# A nanobody against a bacterial HPr domain

The surface covered by this nanobody lay across helices and neighbouring loops of a bacterial HPr domain-containing protein. It combined a hydrophobic helical patch with a polar cluster of histidine, threonine and arginine.

Target sequence: MIRQQIIIQNKLGLHTRAAAKLVDVAKRYESNIELIYRDRIVNAKSIMGVITLGAQKDSVVDVAIDGSDENVAFEALQKLVNEKFGED

Starting nanobody sequence: EVQLVESGGRLVRTGGSLRLSCAASGLTVSKYDMSWFRQAPGKEREVVADIFGKVNETWHADFVKGRFTISRDNAKNTVYLQMNSLKPEDTAVYYCARLDIDDGSASIHWGQGTQVTVSS

Predicted structure:
């Protein structure tokens, strides 16, 4: 199991388009993936979960990943965040 | 009181076109992020398209890219979804939504939905 932090870097945060990209990446992996922010825990494979998390630019979000592919899943999510979901 | 009323959903054939409307009251659509979502039977709601109020910018999900276009008419306080090249996979209830995303929370105000059915 992995428990690591990501820092949201794009202007709009986990708004609709960034959330959709995060969900698409998360769904590629068999691992269970959860995002934790301000006492909320959401499934990273659920678009409604990710959008309702309310993570903004500069938010520190915990990522909990548990599964056989957990390491590559985290690497993919970290890369997506570092690339600002392809937006400003 | 905020109300969002969707209309325009109906049965159409594969390859057909349809325009959905979302008439708003109690809010000014140009000041908010407005979205279309859809929910197919047995599936979770998914975001289809978004129009960002302050920056007047649009976004469309990859599965509708090039086929659907979100727009708004500020004079009519209405948001639209133009749907072209419809496929059976597009069959769903379509919801208009106002998104108000804040730090650590989000509120979403939903319309009642309009049914779109695409026959093969």
């Amino acid at each position: 199991m992995i428990r690591q932090q990501i820092i949201i870097q794009n202007k709009l945060g986990l708004h609709t388009r960034a959330a959709a990209k995060l969900v698409d990446v998360a769904k590629r992996y068999e691992s269970n993936i959860e995002l934790i922010y301000r006492d909320r825990i959401v499934n990273a494979k659920s678009i409604m979960g990710v959008i309702t998390l309310g993570a903004q630019k500069d938010s520190v979000v915990d990522v909990a990943i548990d599964g056989s592919d957990e390491n590559v899943a985290f690497e993919a999510l970290q890369k997506l965040v570092n690339e600002k979901f392809g937006e400003d | 009181e905020v109300q969002l009323v969707e209309s325009g959903g109906r049965l159409v054939r594969t390859g057909g076109s349809l325009r959905l409307s979302c008439a708003a009251s109690g809010l000014t659509v140009s000041k908010y992020d407005m979205s279309w979502f859809r929910q197919a039977p047995g599936k979770e709601r998914e975001v289809v398209a978004d129009i960002f109020g302050k920056v007047n910018e649009t976004w469309h999900a990859d599965f509708v890219k090039g086929r659907f276009t979100i727009s708004r008419d500020n004079a009519k306080n209405t948001v639209y979804l133009q749907m072209n090249s419809l496929k059976p996979e597009d069959t769903a209830v379509y919801y208009c939504a106002r998104l108000d995303i804040d730090d650590g929370s989000a509120s979403i105000h939903w319309g009642q939905g309009t049914q779109v059915t695409v026959s093969s």

Residues are numbered sequentially along each chain, without an antibody numbering scheme. Target H15, T16 and R17 formed the polar cluster and faced side chains from all three of the binder's complementarity-determining regions (CDRs). Target I47, M48 and I51 formed the hydrophobic patch, covered by the binder's framework, while CDR3 reached towards target R38, T52, G54 and Q56.

All structures and binding outcomes here were computed, and none was measured by experiment. Each variant introduced substitutions into the best binder so far, called the incumbent, and was compared with it.

## 1. Variant E57D

In CDR2, E57 formed a salt bridge with target R17. E57D kept the negative charge and shortened the side chain by one methylene group.

Predicted binding was greatly reduced, and the starting design remained the incumbent. The variant could not be placed reliably on the target, so its contacts were unknown. In this background, the shorter acid may have struggled to reach the arginine.

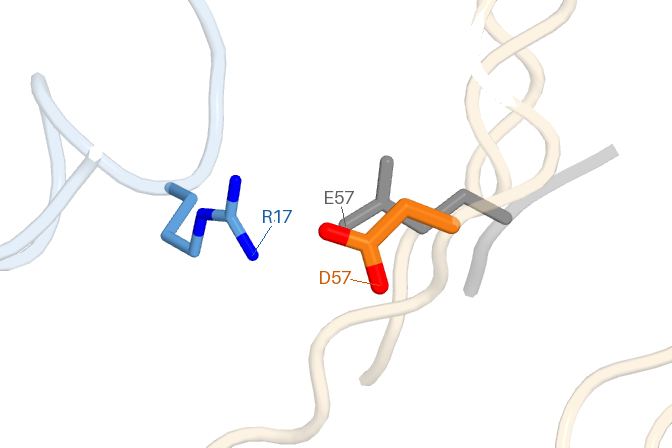
E57D is shown near target R17, with the old side chain in gray, the new one in orange and the target in blue. Throughout, dashed lines are the polar contacts of just the one model drawn; only those that persist from model to model count as bonds in the text.

## 2. Variant E57D, I101L, D103I

E57D, at the salt bridge to target R17, was joined by I101L and D103I in CDR3. I101 had rested against target H15. D103 had hydrogen-bonded to target Y37, contacted target Q56 and paired with the charge of target R38.

The modelled interface deteriorated sharply, and nothing was carried forward. No dependable pose emerged. Isoleucine cannot replace the polar interactions of aspartate, but E57D alone had already caused a large loss, so the cost of the CDR3 changes was unclear.

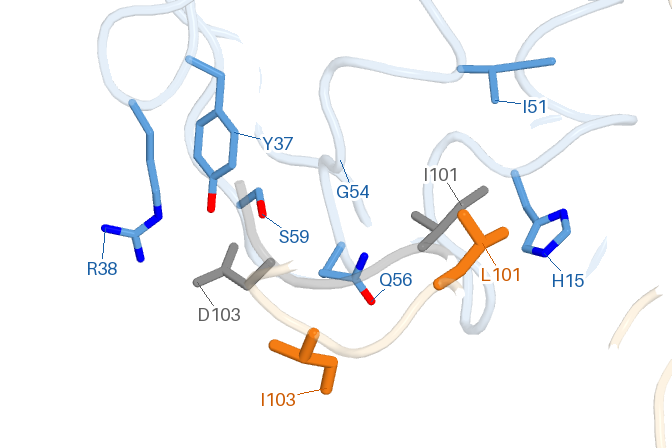
D103I and I101L are overlaid on the incumbent's pose near target H15, Y37, R38 and Q56.

## 3. Variant D50N, G104I, I108M

D50N neutralised a CDR2 acid that hydrogen-bonded to target T16. In CDR3, G104I replaced a glycine whose backbone bonded to that of target G54, and I108M altered a residue that only grazed target M48, I51 and T52.

This variant was predicted to bind far worse and was dropped. Its position on the target was uncertain. Glycine permits backbone angles that branched isoleucine resists, so a distorted CDR3 was one possible cause among several.

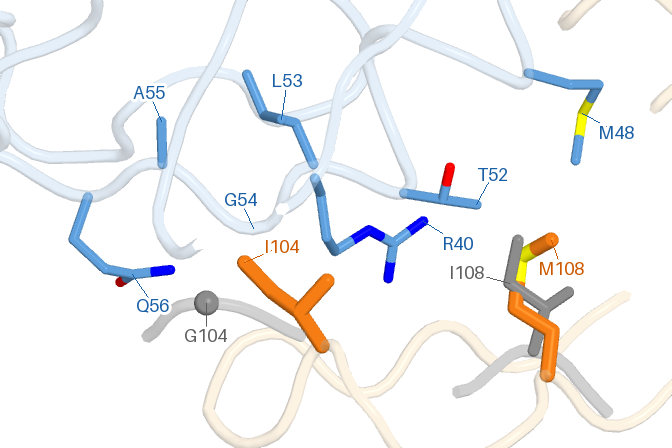
G104I and I108M are superimposed on the incumbent's pose beside target M48, T52 and G54.

## 4. Variant D50N, F52N, G104L

F52N put a small amide in place of a CDR2 ring that lay against target L12, H15 and R17. It came with D50N, at the hydrogen bond to target T16, and G104L, at the backbone contact with target G54.

The combination was predicted to be strongly deleterious, and the incumbent stood. Without a credible pose, the loss of nonpolar surface at position 52 and of flexibility at position 104 could only be suspected as causes.

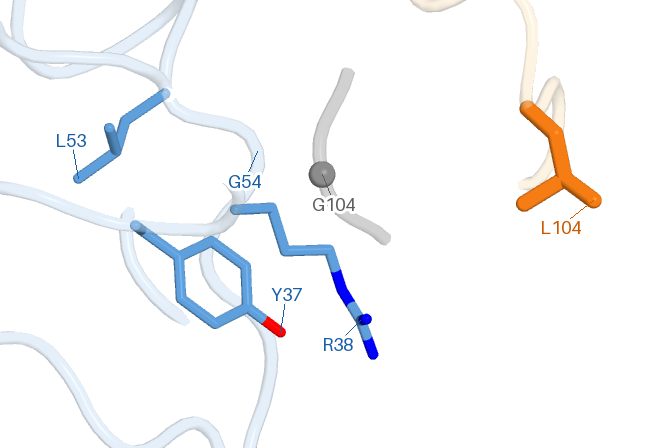
G104L is laid over the incumbent's pose near target Y37, R38, L53 and G54.

## 5. Variant D33Q, W59S, I108W

D33Q lengthened and neutralised the CDR1 residue that hydrogen-bonded to target H15. W59S removed a CDR2 indole lying on target R17 and A20, and I108W enlarged a side chain at the fringe of target M48, I51 and T52.

Predicted binding fell steeply, and the set was discarded. No bound arrangement could be trusted. Serine offers little of tryptophan's broad packing surface, which may have mattered, although its effect was not isolated.

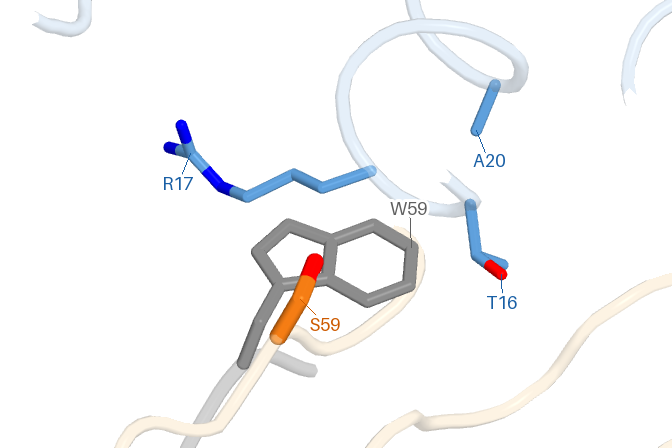
W59S is shown with target T16, R17 and A20.

## 6. Variant F52I, W59T, D102L

F52I and W59T replaced two CDR2 aromatics that together covered target L12, H15, R17 and A20. D102L changed a CDR3 acid that made only glancing contact with target G54 and Q56.

The modelled interface deteriorated severely, leaving the incumbent in place. The variant had no well-defined pose. Both rings had touched target R17, so removing them together plausibly left that long side chain poorly supported.

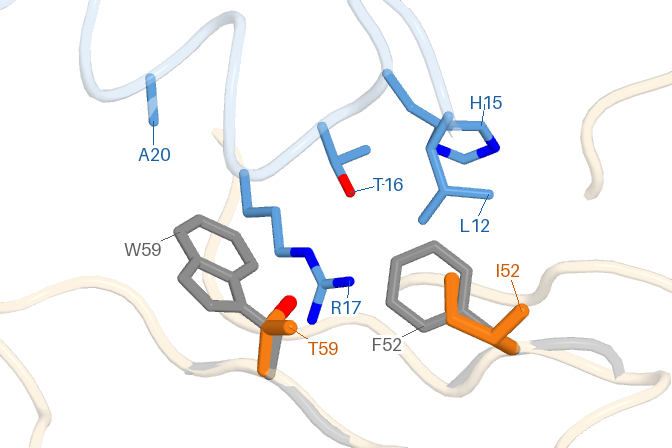
F52I and W59T are overlaid on the incumbent's pose beside target L12, H15, R17 and A20.

## 7. Variant D50Y, D103N, S105W

D50Y placed a ring where aspartate had bonded to target T16. D103N removed the charge paired with target R38, and S105W enlarged a CDR3 serine that skimmed target R40, T52, L53 and G54.

Binding was predicted to be much worse, and none of the three was kept. A reliable complex was not obtained. Crowding by either new aromatic was conceivable, as was a penalty for losing the salt bridge.

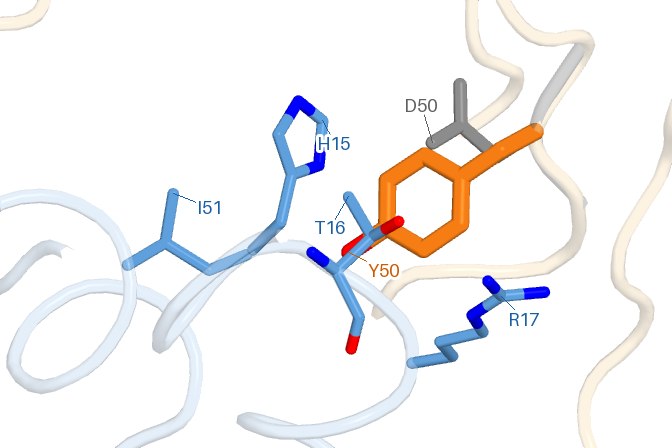
D50Y is superimposed on the incumbent's pose among target H15, T16, R17 and I51.

## 8. Variant W59Y, D103Y, A106R

W59Y offered a smaller aromatic to target R17 and A20. D103Y replaced the acid engaging target Y37, R38 and Q56, while A106R lengthened a CDR3 residue that sat against target T52.

These substitutions were predicted to be highly deleterious, so the starting design was retained. The new contacts could not be established. Removing an acid and adding arginine made CDR3 more positive near target R38 and R40, which may have caused repulsion.

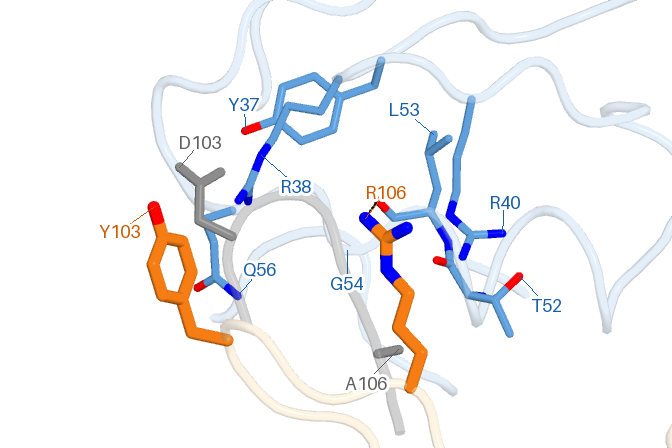
A106R and D103Y are shown near target Y37, R38, R40 and T52.

## 9. Variant D33Q, E57D, L99Y

D33Q and L99Y changed two neighbours of target H15: D33 had hydrogen-bonded to it, and L99 in CDR3 had pressed against it. E57D shortened the acid paired with target R17.

Predicted binding was improved, and this variant became the incumbent. Q33 kept the hydrogen bond to target H15, and Y99 packed against the same ring. D57 held target R17 through a salt bridge and a hydrogen bond involving the backbone. Elsewhere, binder D50 shifted from target T16 to R17, binder F37 shifted from target M48 to T16, and binder V47 gained contact with target A20.

These shifts suggested that the binder had settled differently, perhaps bringing the shorter acid within reach of the arginine. No single substitution could be credited, but E57D, so costly alone, evidently depended on its context.

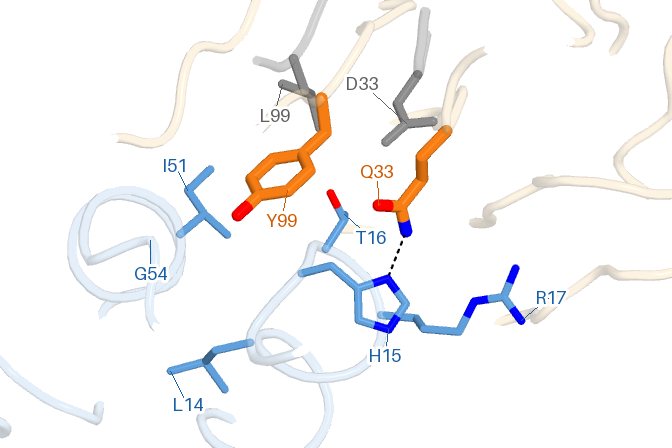
D33Q and L99Y are shown around target H15, with target L14, T16 and I51 nearby.

## 10. Variant I108L

In the new incumbent, I108 touched target I51. I108L moved the branch point of the side chain while preserving its size and hydrophobicity.

Predicted binding was essentially unchanged, and isoleucine stayed. L108 reached both target M48 and I51, and binder Y99 gained contact with target I51, but framework residues E44 and R45 lost contact with target M48. The gains and losses may have cancelled.

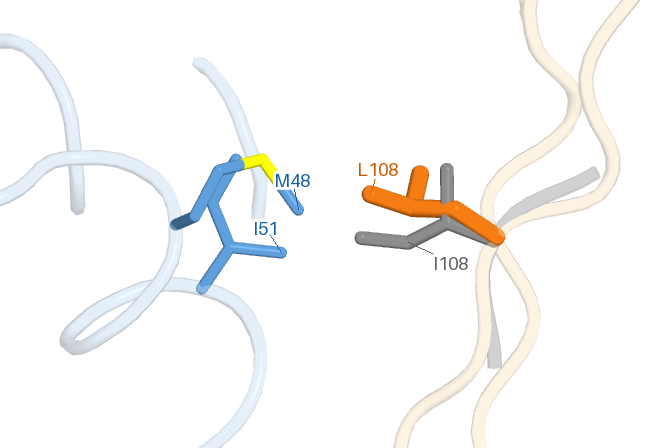
I108L is shown beside target M48 and I51.

## 11. Variant F52L

By this stage, F52 packed only against target L12. F52L exchanged its rigid ring for a smaller aliphatic side chain.

The substitution was predicted to be beneficial and was carried forward. L52 retained target L12 and also contacted target R17. Leucine probably fitted more easily between the target's leucine and the nonpolar stem of its arginine.

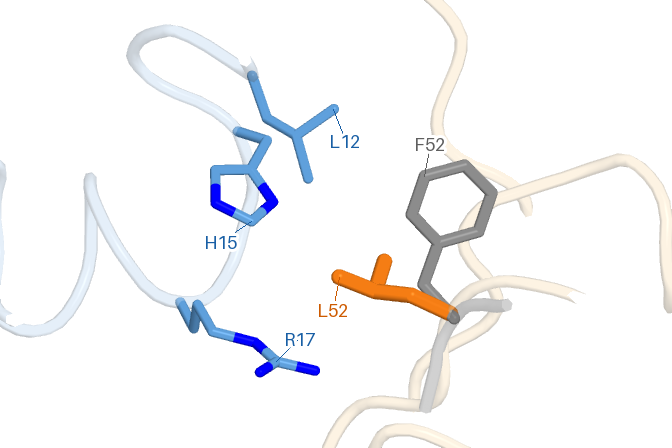
F52L is shown with target L12, H15 and R17.

## 12. Variant L52D

L52D introduced an acid of similar shape where leucine lay against target L12 and R17.

The variant was predicted to bind worse, so leucine was retained. D52 scarcely reached either residue and formed no salt bridge. Around target T16, binder S35 and D50 gained hydrogen bonds and Y99 gained packing, while binder V47 lost contact. Position 52 apparently needed nonpolar surface more than a charge complementary to the nearby arginine.

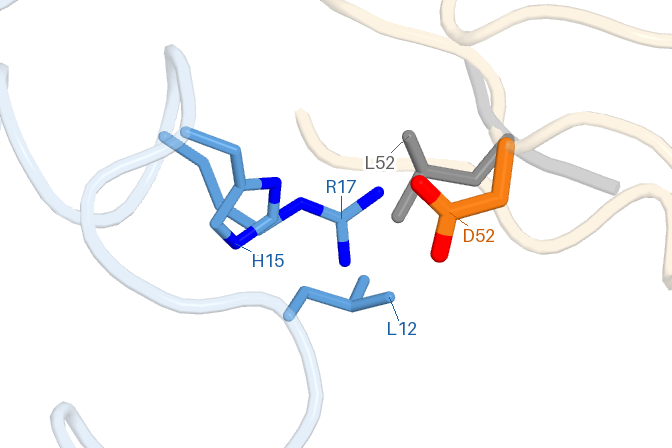
L52D is shown near target L12, H15 and R17.

## 13. Variant L52D, I101L, G104L

L52D, at the contact with target L12 and R17, was combined with I101L and G104L. In the incumbent, I101 rested on target G54 and Q56, and the G104 backbone hydrogen-bonded to target R38 and Q56.

Predicted binding was greatly reduced, and the variant was set aside. D52 again made little contact, whereas L101 kept both partners. L104 lost the glycine's hydrogen bonds and merely brushed target R38 and R40. Binder D102 gained a backbone hydrogen bond to target Q56, and binder R45 left target M48. The loss exceeded that from L52D alone, with G104L the likelier additional cause, though I101L could not be excluded.

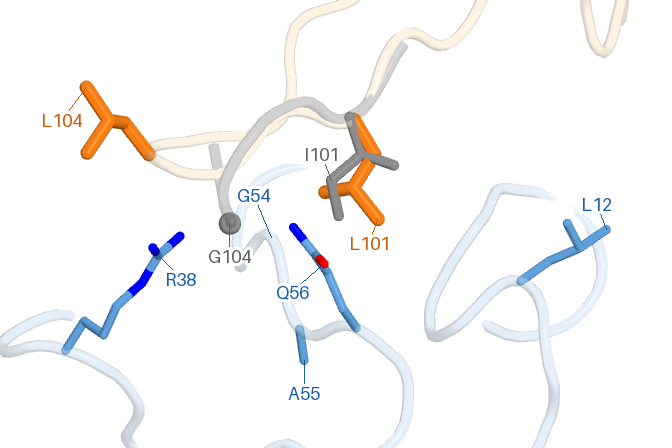
I101L and G104L are shown beside target R38, G54 and Q56.

## 14. Variant Y99A

Y99 lay against target H15 and I51 and hydrogen-bonded to the backbone of target L14. Y99A cut it back to a methyl group.

The modelled interface deteriorated sharply, and tyrosine was kept. A99 made only marginal contact with target T16 and I51. Binder I101 picked up target H15, while binder L52 lost target R17. The tyrosine probably filled the space between the polar cluster and the hydrophobic patch, which alanine could not span.

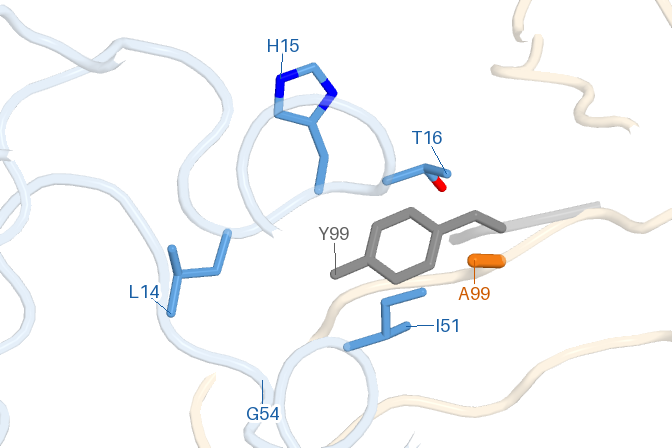
Y99A is shown among target L14, H15, T16 and I51.

## 15. Variant W59S, G104L, A106D

W59S removed the indole covering target R17, A20 and K21. G104L replaced the glycine bonded to target R38 and Q56, and A106D put a charge where a methyl group had met target T52.

A large reduction in predicted binding followed, and the incumbent held. The variant found no convincing placement. Lost packing, a strained loop and a partly buried acid were all possible contributors.

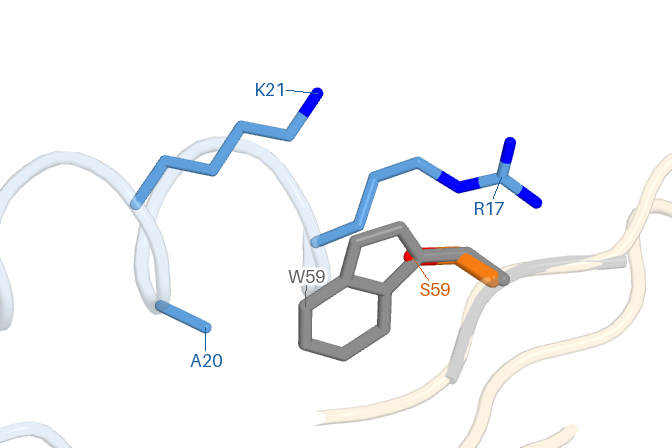
W59S is laid over the incumbent's pose near target R17, A20 and K21.

## 16. Variant K54G, I101Y, D102Y

I101Y placed an aromatic ring where isoleucine touched target G54 and Q56. K54G in CDR2 and D102Y in CDR3 changed binder residues that had no persistent contact with the target.

The modelled interface improved, and all three substitutions were adopted. Y101 packed against the same two residues, while binder G54 and Y102 still made no lasting contact. Binder Y99 lost its hydrogen bond to target L14. The contacts did not explain the gain, though a broader ring against the target loop or altered CDR conformations might have contributed.

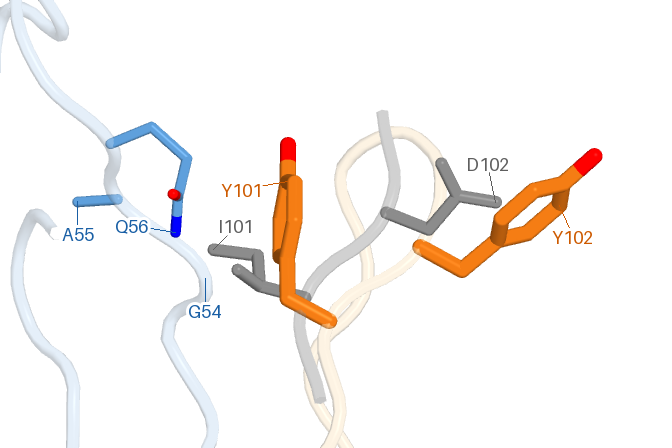
I101Y and D102Y are shown with target G54, A55 and Q56.

## The resulting design

Variant 16 was the best design overall. It carried D33Q, F52L, K54G, E57D, L99Y, I101Y and D102Y, had a confidently modelled interface, and was predicted to bind far better than the starting nanobody.

Final sequence: EVQLVESGGRLVRTGGSLRLSCAASGLTVSKYQMSWFRQAPGKEREVVADILGGVNDTWHADFVKGRFTISRDNAKNTVYLQMNSLKPEDTAVYYCARYDYYDGSASIHWGQGTQVTVSS

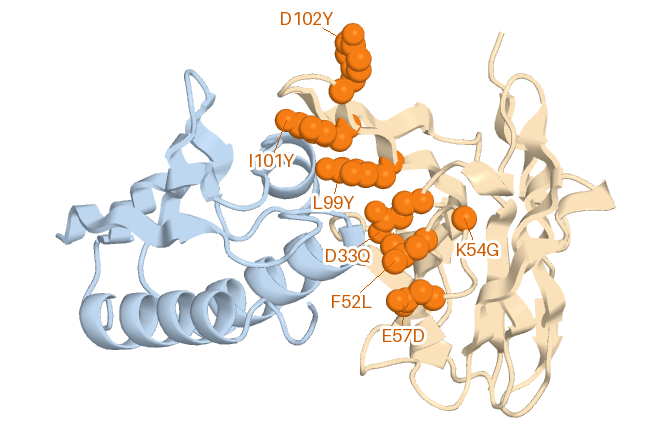
The whole final complex is shown with the target in pale blue, the binder in pale orange and the side chains that differ from the start as orange spheres.

## What the predictions favored

The predictions favored a binder that surrounded target H15 and R17. The histidine was met by a hydrogen-bonding Q33 and a bulky Y99, whose packing seemed more important than its hydrogen bond. The arginine was met by two acids, D50 and D57, and by nonpolar surface from L52 and W59. At binder position 52, leucine was preferred to both phenylalanine and aspartate.

In the framework, hydrophobic F37, V47 and W110 together covered target T16, I47 and M48, while binder E44 hydrogen-bonded to target S46. These positions were never varied. In CDR3, the favored arrangement placed Y101 against target G54 and Q56, the G104 backbone beside target R38, a small A106 on target T52, and isoleucine or leucine at position 108 on target I51.

The clearest things to avoid were truncating binder Y99, placing an acid at position 52, and shortening E57 in the otherwise unchanged starting design. Every variant that replaced binder D50, W59, D103, G104 or A106 was also predicted to bind far worse. Those substitutions always came with others, so the predictions supported preserving these residues without proving any one of them essential.